User: The target is an MmcQ/YjbR family DNA-binding protein from Myxococcota, possibly a single domain of it.

Target sequence: MLAKAREVCLAQPEATEQIAWGEPTWRLGGKLFAQFDDHHHGGEHVSIWLPAPEGAQGALIDAEPEHIWRPPYVGHLGWIAVKLDTDPPWPMVEALVAQAHQLIASKQKPKRVTASRPTTRRRRS

Starting minibinder: MSEKEKEIERLALEVAKNPTQENAEKLIVEVFKVADTDEEAKELMLFGLKTWYKNQESGNIFTPVGAGFLMNLQVLPATEEEQLEALKQ

Predicted complex (target, then binder):
């Protein structure tokens, strides 16, 4: 489960892994897009925790109630937990990881180019 | 102590006394509810973590509650150094 989750997460563009407080985390630009959980939060399942778009949490849980649930502690932020020990369709897991990565990517501010005003360099490249 | 910090302290002490998921989530939700910015949420969460850790008898952060607090700090991009500082005795 961990090896496959790692493979799926690290396949995301510019993804990095950081072990935080004993668990693998996967990040884009230092921001968390996936957290592995192997019973560290008192759950009965091995799971991957992912941010989800605003309002999507309930719909995702309703669509796949055997595999997707509201995680403790971060569920209030709209995160989902995907149970990995329930034999989920891995294409679904891959799609949810990609969605989480894209969500974090869309929240990344562009590298600040202190040009809040137009400059002559904008005409050139 | 600010009014926000007074409420966070109260909730953190309750978690120290009775370390349930419910009590921990009350603290976490209150932080995100009262903070005006991500930076303020980070500072309040670090304050809550420090209060909880100082007042719990086990000295063990590696509980489900501790893991929950630490994950919220990871969402709030608190550095590992900031998190360790909050736990410093």
């Amino acid at each position: 489960m961990l090896a496959k989750a790692r493979e799926v997460c690290l396949a995301q563009p510019e993804a990095t892994e950081q072990i935080a407080w004993g668990e693998p985390t996967w990040r884009l630009g230092g921001k968390l897009f996936a957290q592995f959980d192997d019973h560290h939060h008192g759950g009965e399942h091995v799971s991957i925790w992912l941010p989800a778009p605003e309002g999507a949490q309930g719909a995702l849980i309703d669509a796949e109630p055997e595999h997707i649930w509201r995680p403790p502690y971060v569920g209030h932020l709209g995160w989902i937990a995907v149970k990995l020990d329930t034999d989920p369709p891995w294409p679904m897991v891959e799609a949810l990881v990609a969605q989480a990565h894209q969500l974090i990517a869309s929240k990344q501010k562009p590298k600040r180019v202190t040009a809040s005003r137009p400059t002559t360099r904008r005409r050139r490249s | 102590m600010s009014e926000k910090e007074k409420e966070i302290e109260r909730l953190a002490l309750e978690v120290a006394k009775n370390p349930t998921q419910e009590n921990a989530e009350k603290l976490i939700v209150e932080v995100f509810k009262v903070a005006d910015t991500d930076e303020e949420a980070k500072e309040l969460m670090l304050f809550g973590l420090k209060t909880w850790y100082k007042n719990q008898e086990s000295g063990n952060i590696f509980t489900p509650v501790g893991a929950g607090f630490l994950m919220n700090l990871q969402v709030l991009p608190a550095t590992e150094e900031e998190q360790l500082e909050a736990l410093k005795q």

Reply: All structures and binding changes here are a computational model's predictions, not experimental observations.

User: The first trial makes G68D, L70Y and L84H. In binder helix 4, G68 grazes target H41 and Y73, while L70 rests on target W21, as does L84 in helix 5. Up, down or flat: how does binding respond?

Reply: Down sharply, in the prediction, so the starting sequence remains the working design. No reliable bound arrangement emerges. Replacing both leucines may spoil the nonpolar cover over target W21, though the new charge could also matter.

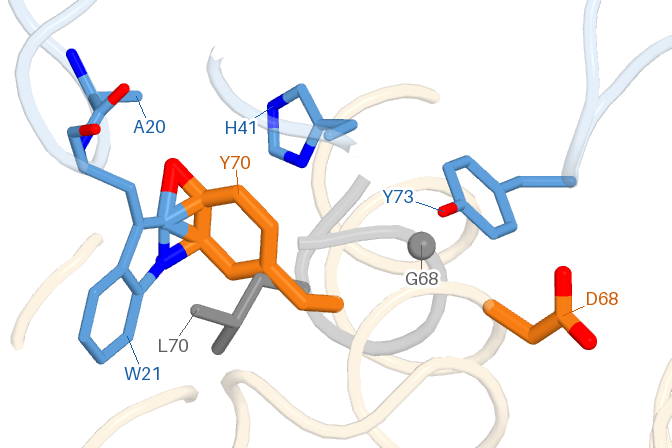
L70Y and G68D near target W21, H41 and Y73, with old side chains gray, new ones orange and target residues blue. Here and below, any dashes link polar atoms that lie close in one sampled model; a bond that most other predictions lack is treated as absent in the text.

User: Next are I28Y and P64D. I28, in helix 2, lies against target Y73 and H76; P64, in helix 4, meets target H41. Do these make a weaker binder?

Reply: Not weaker; predicted to be stronger, in fact, and this becomes the working design. Y28 leans on target H76, and D64 hydrogen-bonds to target Y73. Binder E25 trades its bond to that tyrosine's backbone for a salt bridge with target R70, and binder D38 pairs with target K31. These polar links may explain the gain, but neither substitution is isolated.

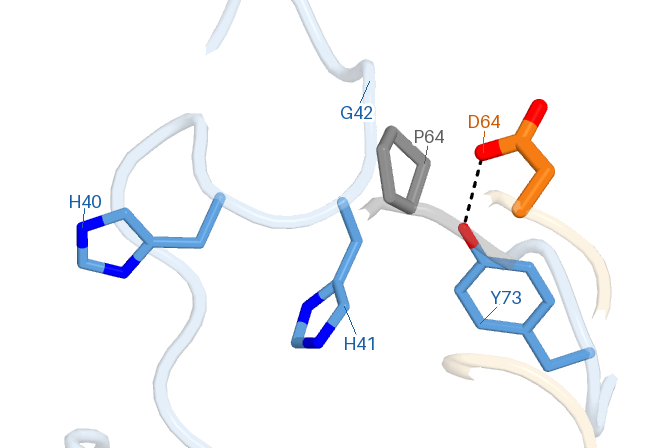
P64D beside target H40, H41 and Y73.

User: Binder Y28 and V29 touch target H76, and N72 in helix 4 hydrogen-bonds to it and to target Y73's backbone. If Y28S, V29L and N72E were adopted, would they be worth keeping?

Reply: No, predicted binding declines. S28 hydrogen-bonds to target H76 and L29 still touches it, but E72 makes neither of asparagine's bonds, and the bridge to target R70 disappears. An amide can donate hydrogen to a backbone carbonyl whereas a carboxylate cannot, which may contribute.

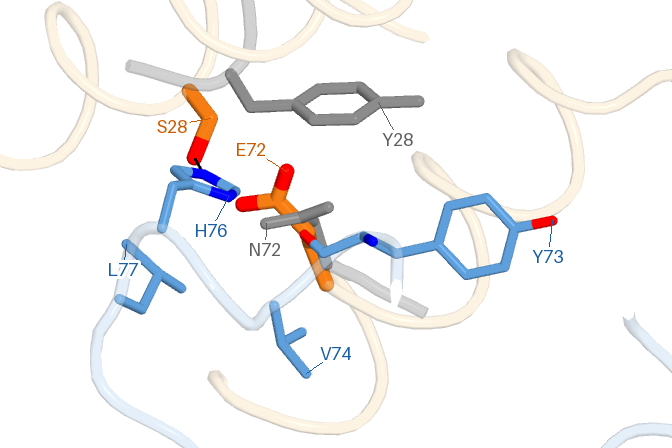
N72E and Y28S near target Y73, H76 and L77.

User: Binder L70 and, in helix 5, E80 both lie against target W21. Is a variant with L70V and E80W worth synthesizing for tighter binding?

Reply: No, it is expected to bind worse. Both replacements still reach target W21, but binder Q83 loses hold of it, and binder V75 loses its backbone bond to target K31. Changing the side-chain sizes around the tryptophan may unsettle the neighbors.

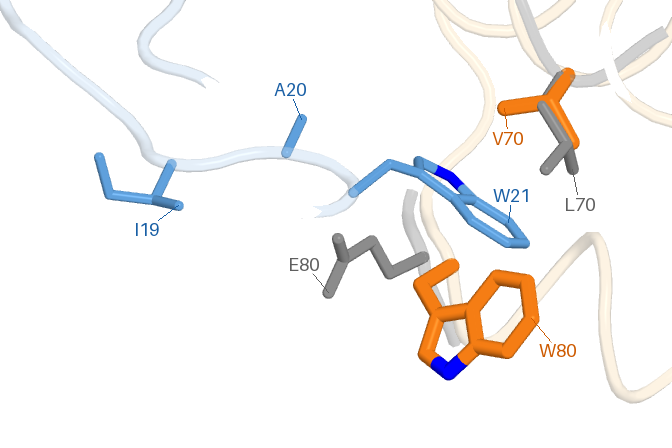
E80W and L70V near target I19, A20 and W21.

User: Now V75A and L84K. Besides that backbone bond, V75 in helix 4 nestles against target L77 and W79; L84 covers target W21. Up, down or flat?

Reply: Far down, by prediction, with no dependable placement of the binder. Alanine offers less nonpolar surface and lysine brings charge to a hydrophobic contact, so either could be responsible.

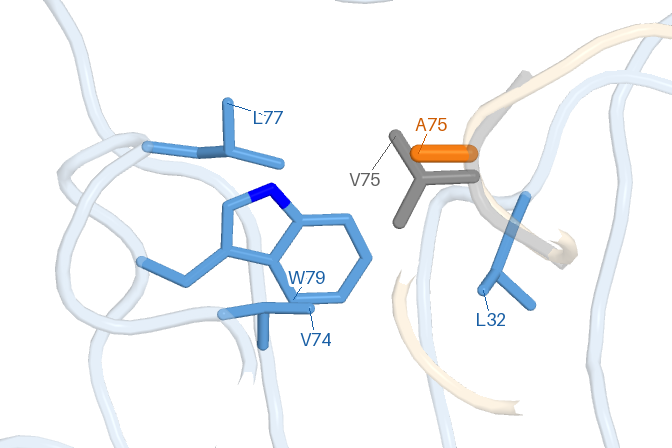
V75A near target L32, L77 and W79, with the variant laid onto the earlier design's pose.

User: In helix 2, E25 bridges to target R70, and both it and Y28 touch target H76. Could you tell me whether E25A with Y28F weakens binding?

Reply: Yes, the prediction is much weaker, and the model cannot settle on a complex. Alanine cannot form the salt bridge, which seems a likelier cause than losing tyrosine's hydroxyl, though this trial cannot separate them.

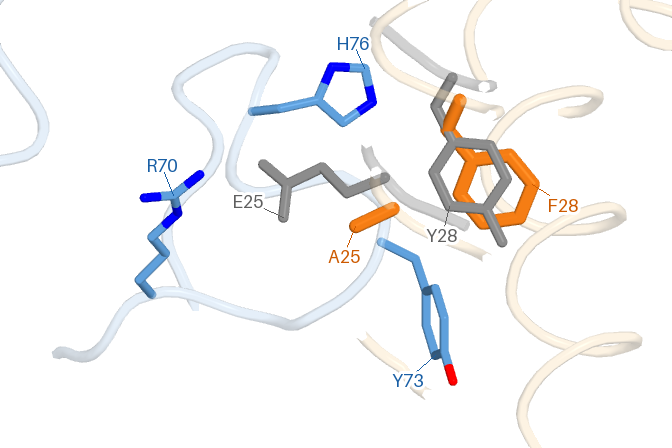
Y28F and E25A near target R70, Y73 and H76.

User: Binder D64 hydrogen-bonds to target Y73, and binder E80 sits against target W21. Would D64M and E80F be worth adopting?

Reply: No, computed binding falls steeply, leaving no trustworthy structure to inspect. Both substitutions replace an acid with a greasy side chain, so these sites may need polar groups even beside aromatic rings.

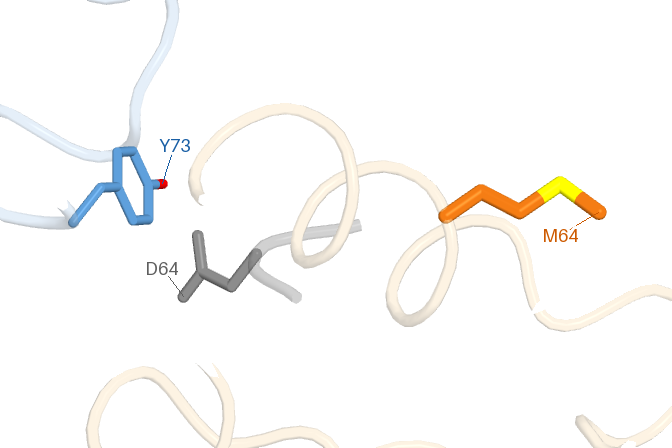
D64M beside target Y73, with the variant laid onto the earlier design's pose.

User: Binder G68 only brushes target Y73, while V75 contacts target K31, L77 and W79. Is G68Y with V75M worth making?

Reply: No, it is predicted to bind far worse. Y68 reaches target Y73 and hydrogen-bonds to target H76, while M75 meets target L32, V74 and W79. However, the backbone bond to target K31 and the bridge to target R70 vanish. The added bulk probably displaces the binder.

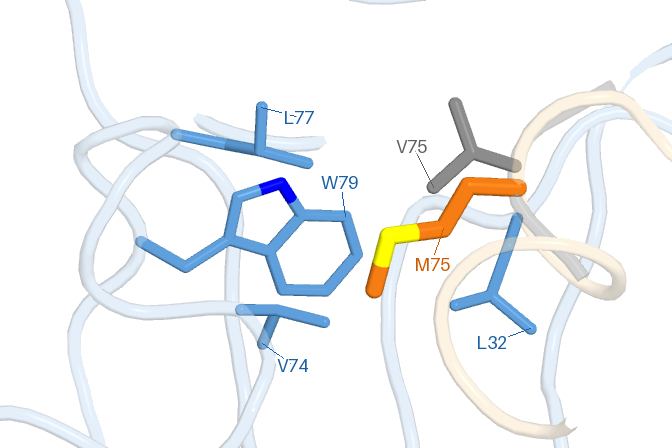
V75M near target L32, V74, L77 and W79, with the old binder laid onto the new pose.

User: Take F32L, D64N and M71R. F32 in helix 2 touches target H76 and L77, D64 bonds to target Y73, and M71 in helix 4 lies among target Q35, W49, Y73 and V74. Up, down or flat?

Reply: Down a long way in the model, with no credible binding mode. Burying arginine in methionine's largely nonpolar pocket is a plausible cause, although the other substitutions remove a ring and a charge.

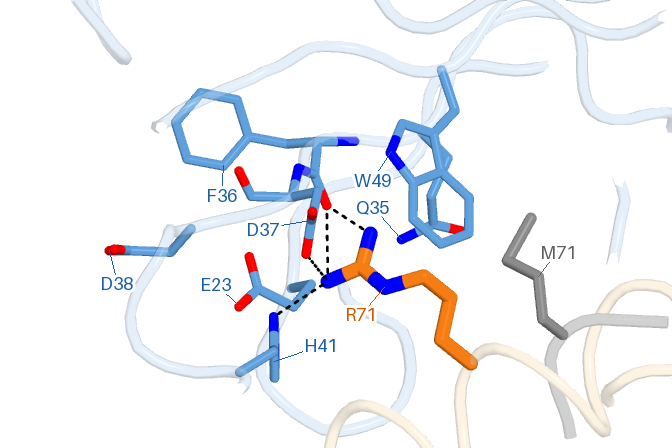
M71R near target Q35, D37, H41 and W49.

User: Binder N72 bonds to target H76 and the Y73 backbone, while loop residue P77 skims target R27, G30 and K31. I wonder whether N72Q with P77D makes a weaker binder.

Reply: It is computed to be stronger, and becomes the working design. Q72 preserves both hydrogen bonds. D77 forms a salt bridge with target K31, which loses its links to binder D38 and L76. A well-placed acid beside that lysine may help, but the longer amide could too.

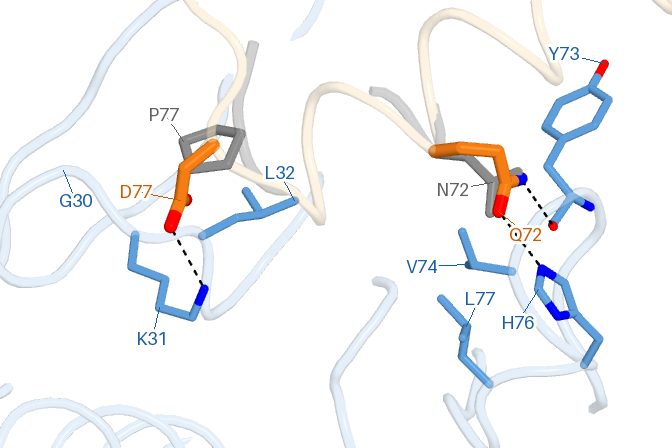
N72Q and P77D near target K31, Y73 and H76.

User: Now Q21E, E25H and Q83M. In helix 2, Q21 grazes target Y73, and E25 engages target R70 and H76; Q83 in helix 5 hydrogen-bonds to target W21. Would they be worth keeping?

Reply: No, predicted binding drops greatly. E21 has no lasting contact, M83 touches target W21 without bonding, and H25 keeps only target H76. Binder D64 also loses its bond to target Y73. As with E25A, removing the acid facing target R70 is a reasonable suspect.

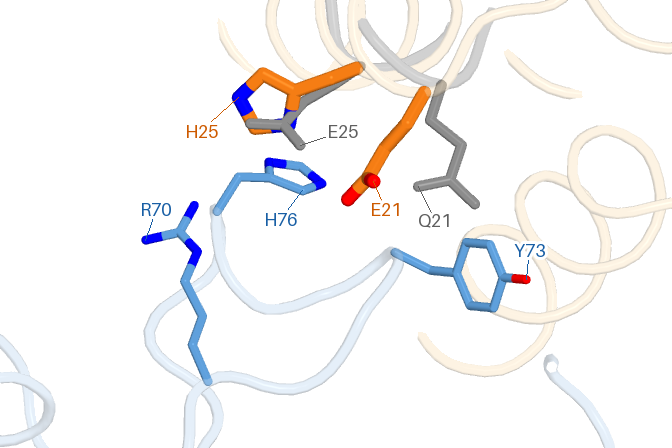
E25H and Q21E near target R70, Y73 and H76.

User: Binder V29 touches target H76, F32 touches target H76 and L77, and A67 in helix 4 meets target Y73. Is V29D, F32V and A67W worth synthesizing?

Reply: Probably not; predicted binding looks about unchanged, so the working design stays. The binder shifts: D29 hydrogen-bonds to target H76, V32 loses contact, and W67 reaches target W21, H40 and H41. These gains may offset the losses, which include the bridge to target R70.

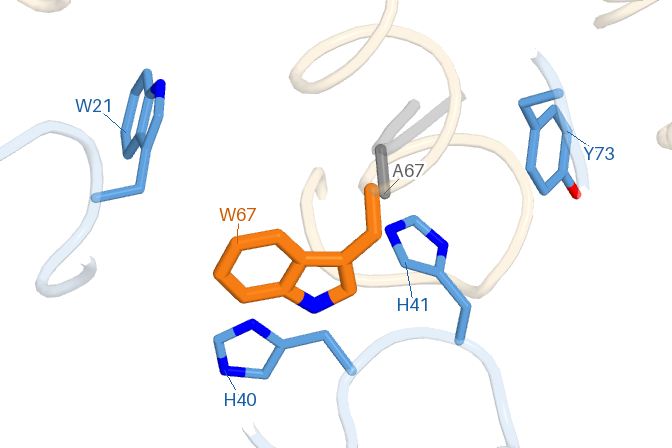
A67W near target W21, H40, H41 and Y73.

User: With V29 against target H76 and loop residue D77 paired with target K31, is V29S plus D77E up, down or flat?

Reply: Down, as modelled. S29 hydrogen-bonds to target H76 and E77 keeps the salt bridge, while binder E25 slips off that histidine. The contacts do not clearly explain the decline.

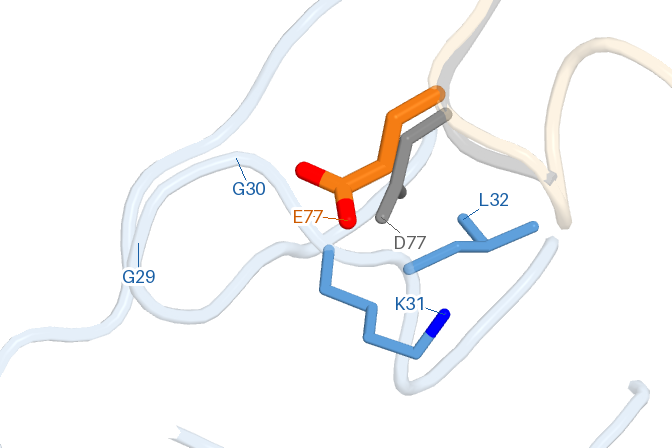
D77E near target G30, K31 and L32.

User: Binder loop residue F62 rests on target W21, and A67 on target Y73. Do F62I and A67F weaken binding?

Reply: Yes, a weaker binder is predicted. F67 reaches target H40, W49 and Y73, but I62 makes no steady contact, and binder D77 separates from target K31. Losing the aromatic partner of target W21 may outweigh the added surface.

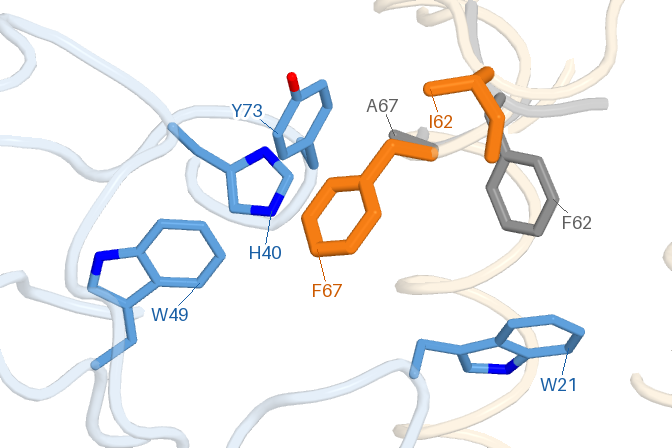
A67F and F62I near target W21, H40, W49 and Y73.

User: Binder D64 and A67 both touch target Y73, D64 through a hydrogen bond. Would D64T with A67V be worth adopting?

Reply: No, binding is expected to decline. V67 still meets the tyrosine, but T64 hardly reaches it. The lost bond may matter, and both replacements are beta-branched, which helices tend to disfavor.

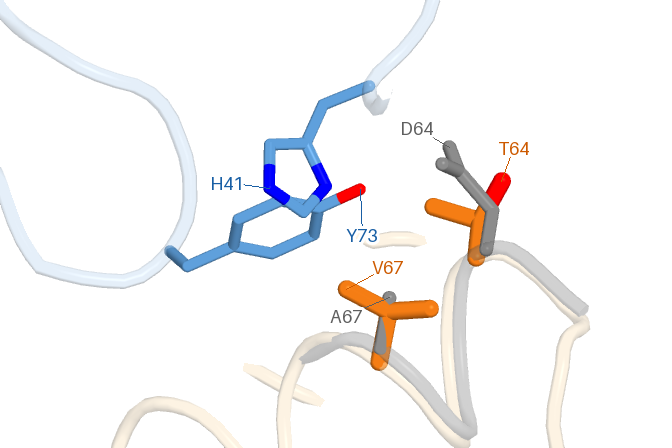
A67V and D64T near target H41 and Y73.

User: Consider Q21E, A67N and Q83T. Binder Q21 brushes target Y73, A67 lies against it, and Q83 hydrogen-bonds to target W21. Is this worth synthesizing?

Reply: Yes, likely worth it: predicted binding improves, making this the working design. N67 touches target H41 and Y73, T83 stays against target W21 without the bond, and E21 has no steady partner. Binder M71 gains target W79, while binder Q74 and E80 bond to target Q35 and the W21 backbone respectively. Helices 4 and 5 may seat better, though no single substitution can take credit.

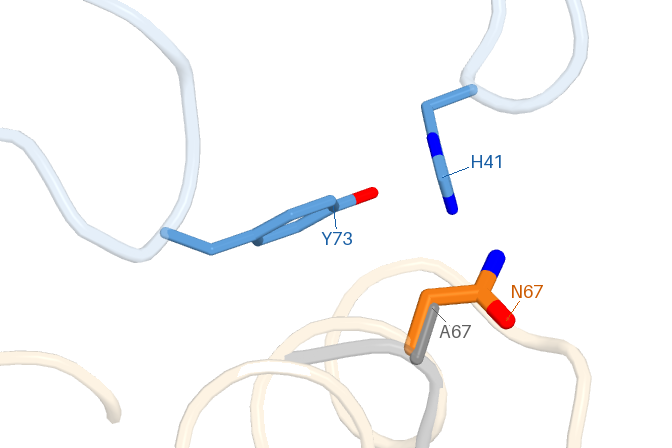
A67N beside target H41 and Y73.

User: Which design is best overall, and what does this target want?

Reply: That last one, predicted to bind far better than the start and with a confidently modelled interface. It carries Q21E, I28Y, P64D, A67N, N72Q, P77D and Q83T.

Final sequence: MSEKEKEIERLALEVAKNPTEENAEKLYVEVFKVADTDEEAKELMLFGLKTWYKNQESGNIFTDVGNGFLMQLQVLDATEEETLEALKQ

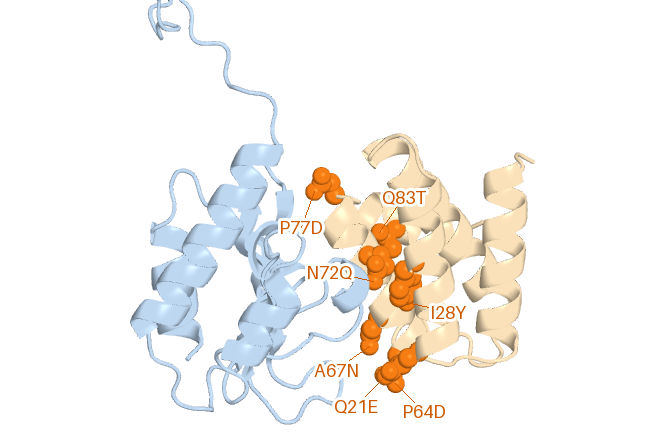
The final complex, with the target pale blue, the binder pale orange and side chains that differ from the start as orange spheres.

Because substitutions came in groups, preferences at single positions are inferences. The predictions favor a close-fitting nonpolar center: binder M71 among target W49, Y73, V74 and W79, and binder V75 against target L77 and W79. They favor surrounding target W21 with binder F62, L70 and L84 alongside the polar E80 and T83, and covering target H76 with binder Y28, V29 and F32.

Around these, they favor acids at binder 25 and 77 facing target R70 and K31, an amide at 72 for target H76 and the Y73 backbone, and glutamine at 74 for target R27 and Q35. Asparagine suits binder 67, and aspartate fares best at 64, although its bond is not evident in the final complex.

The predictions argue against charge at binder 71 or 84, enlarging G68, resizing V75, and turning the acids at 64 or 80 into hydrophobic residues. Extra contacts from a bulky side chain tend to come at the expense of those already in place.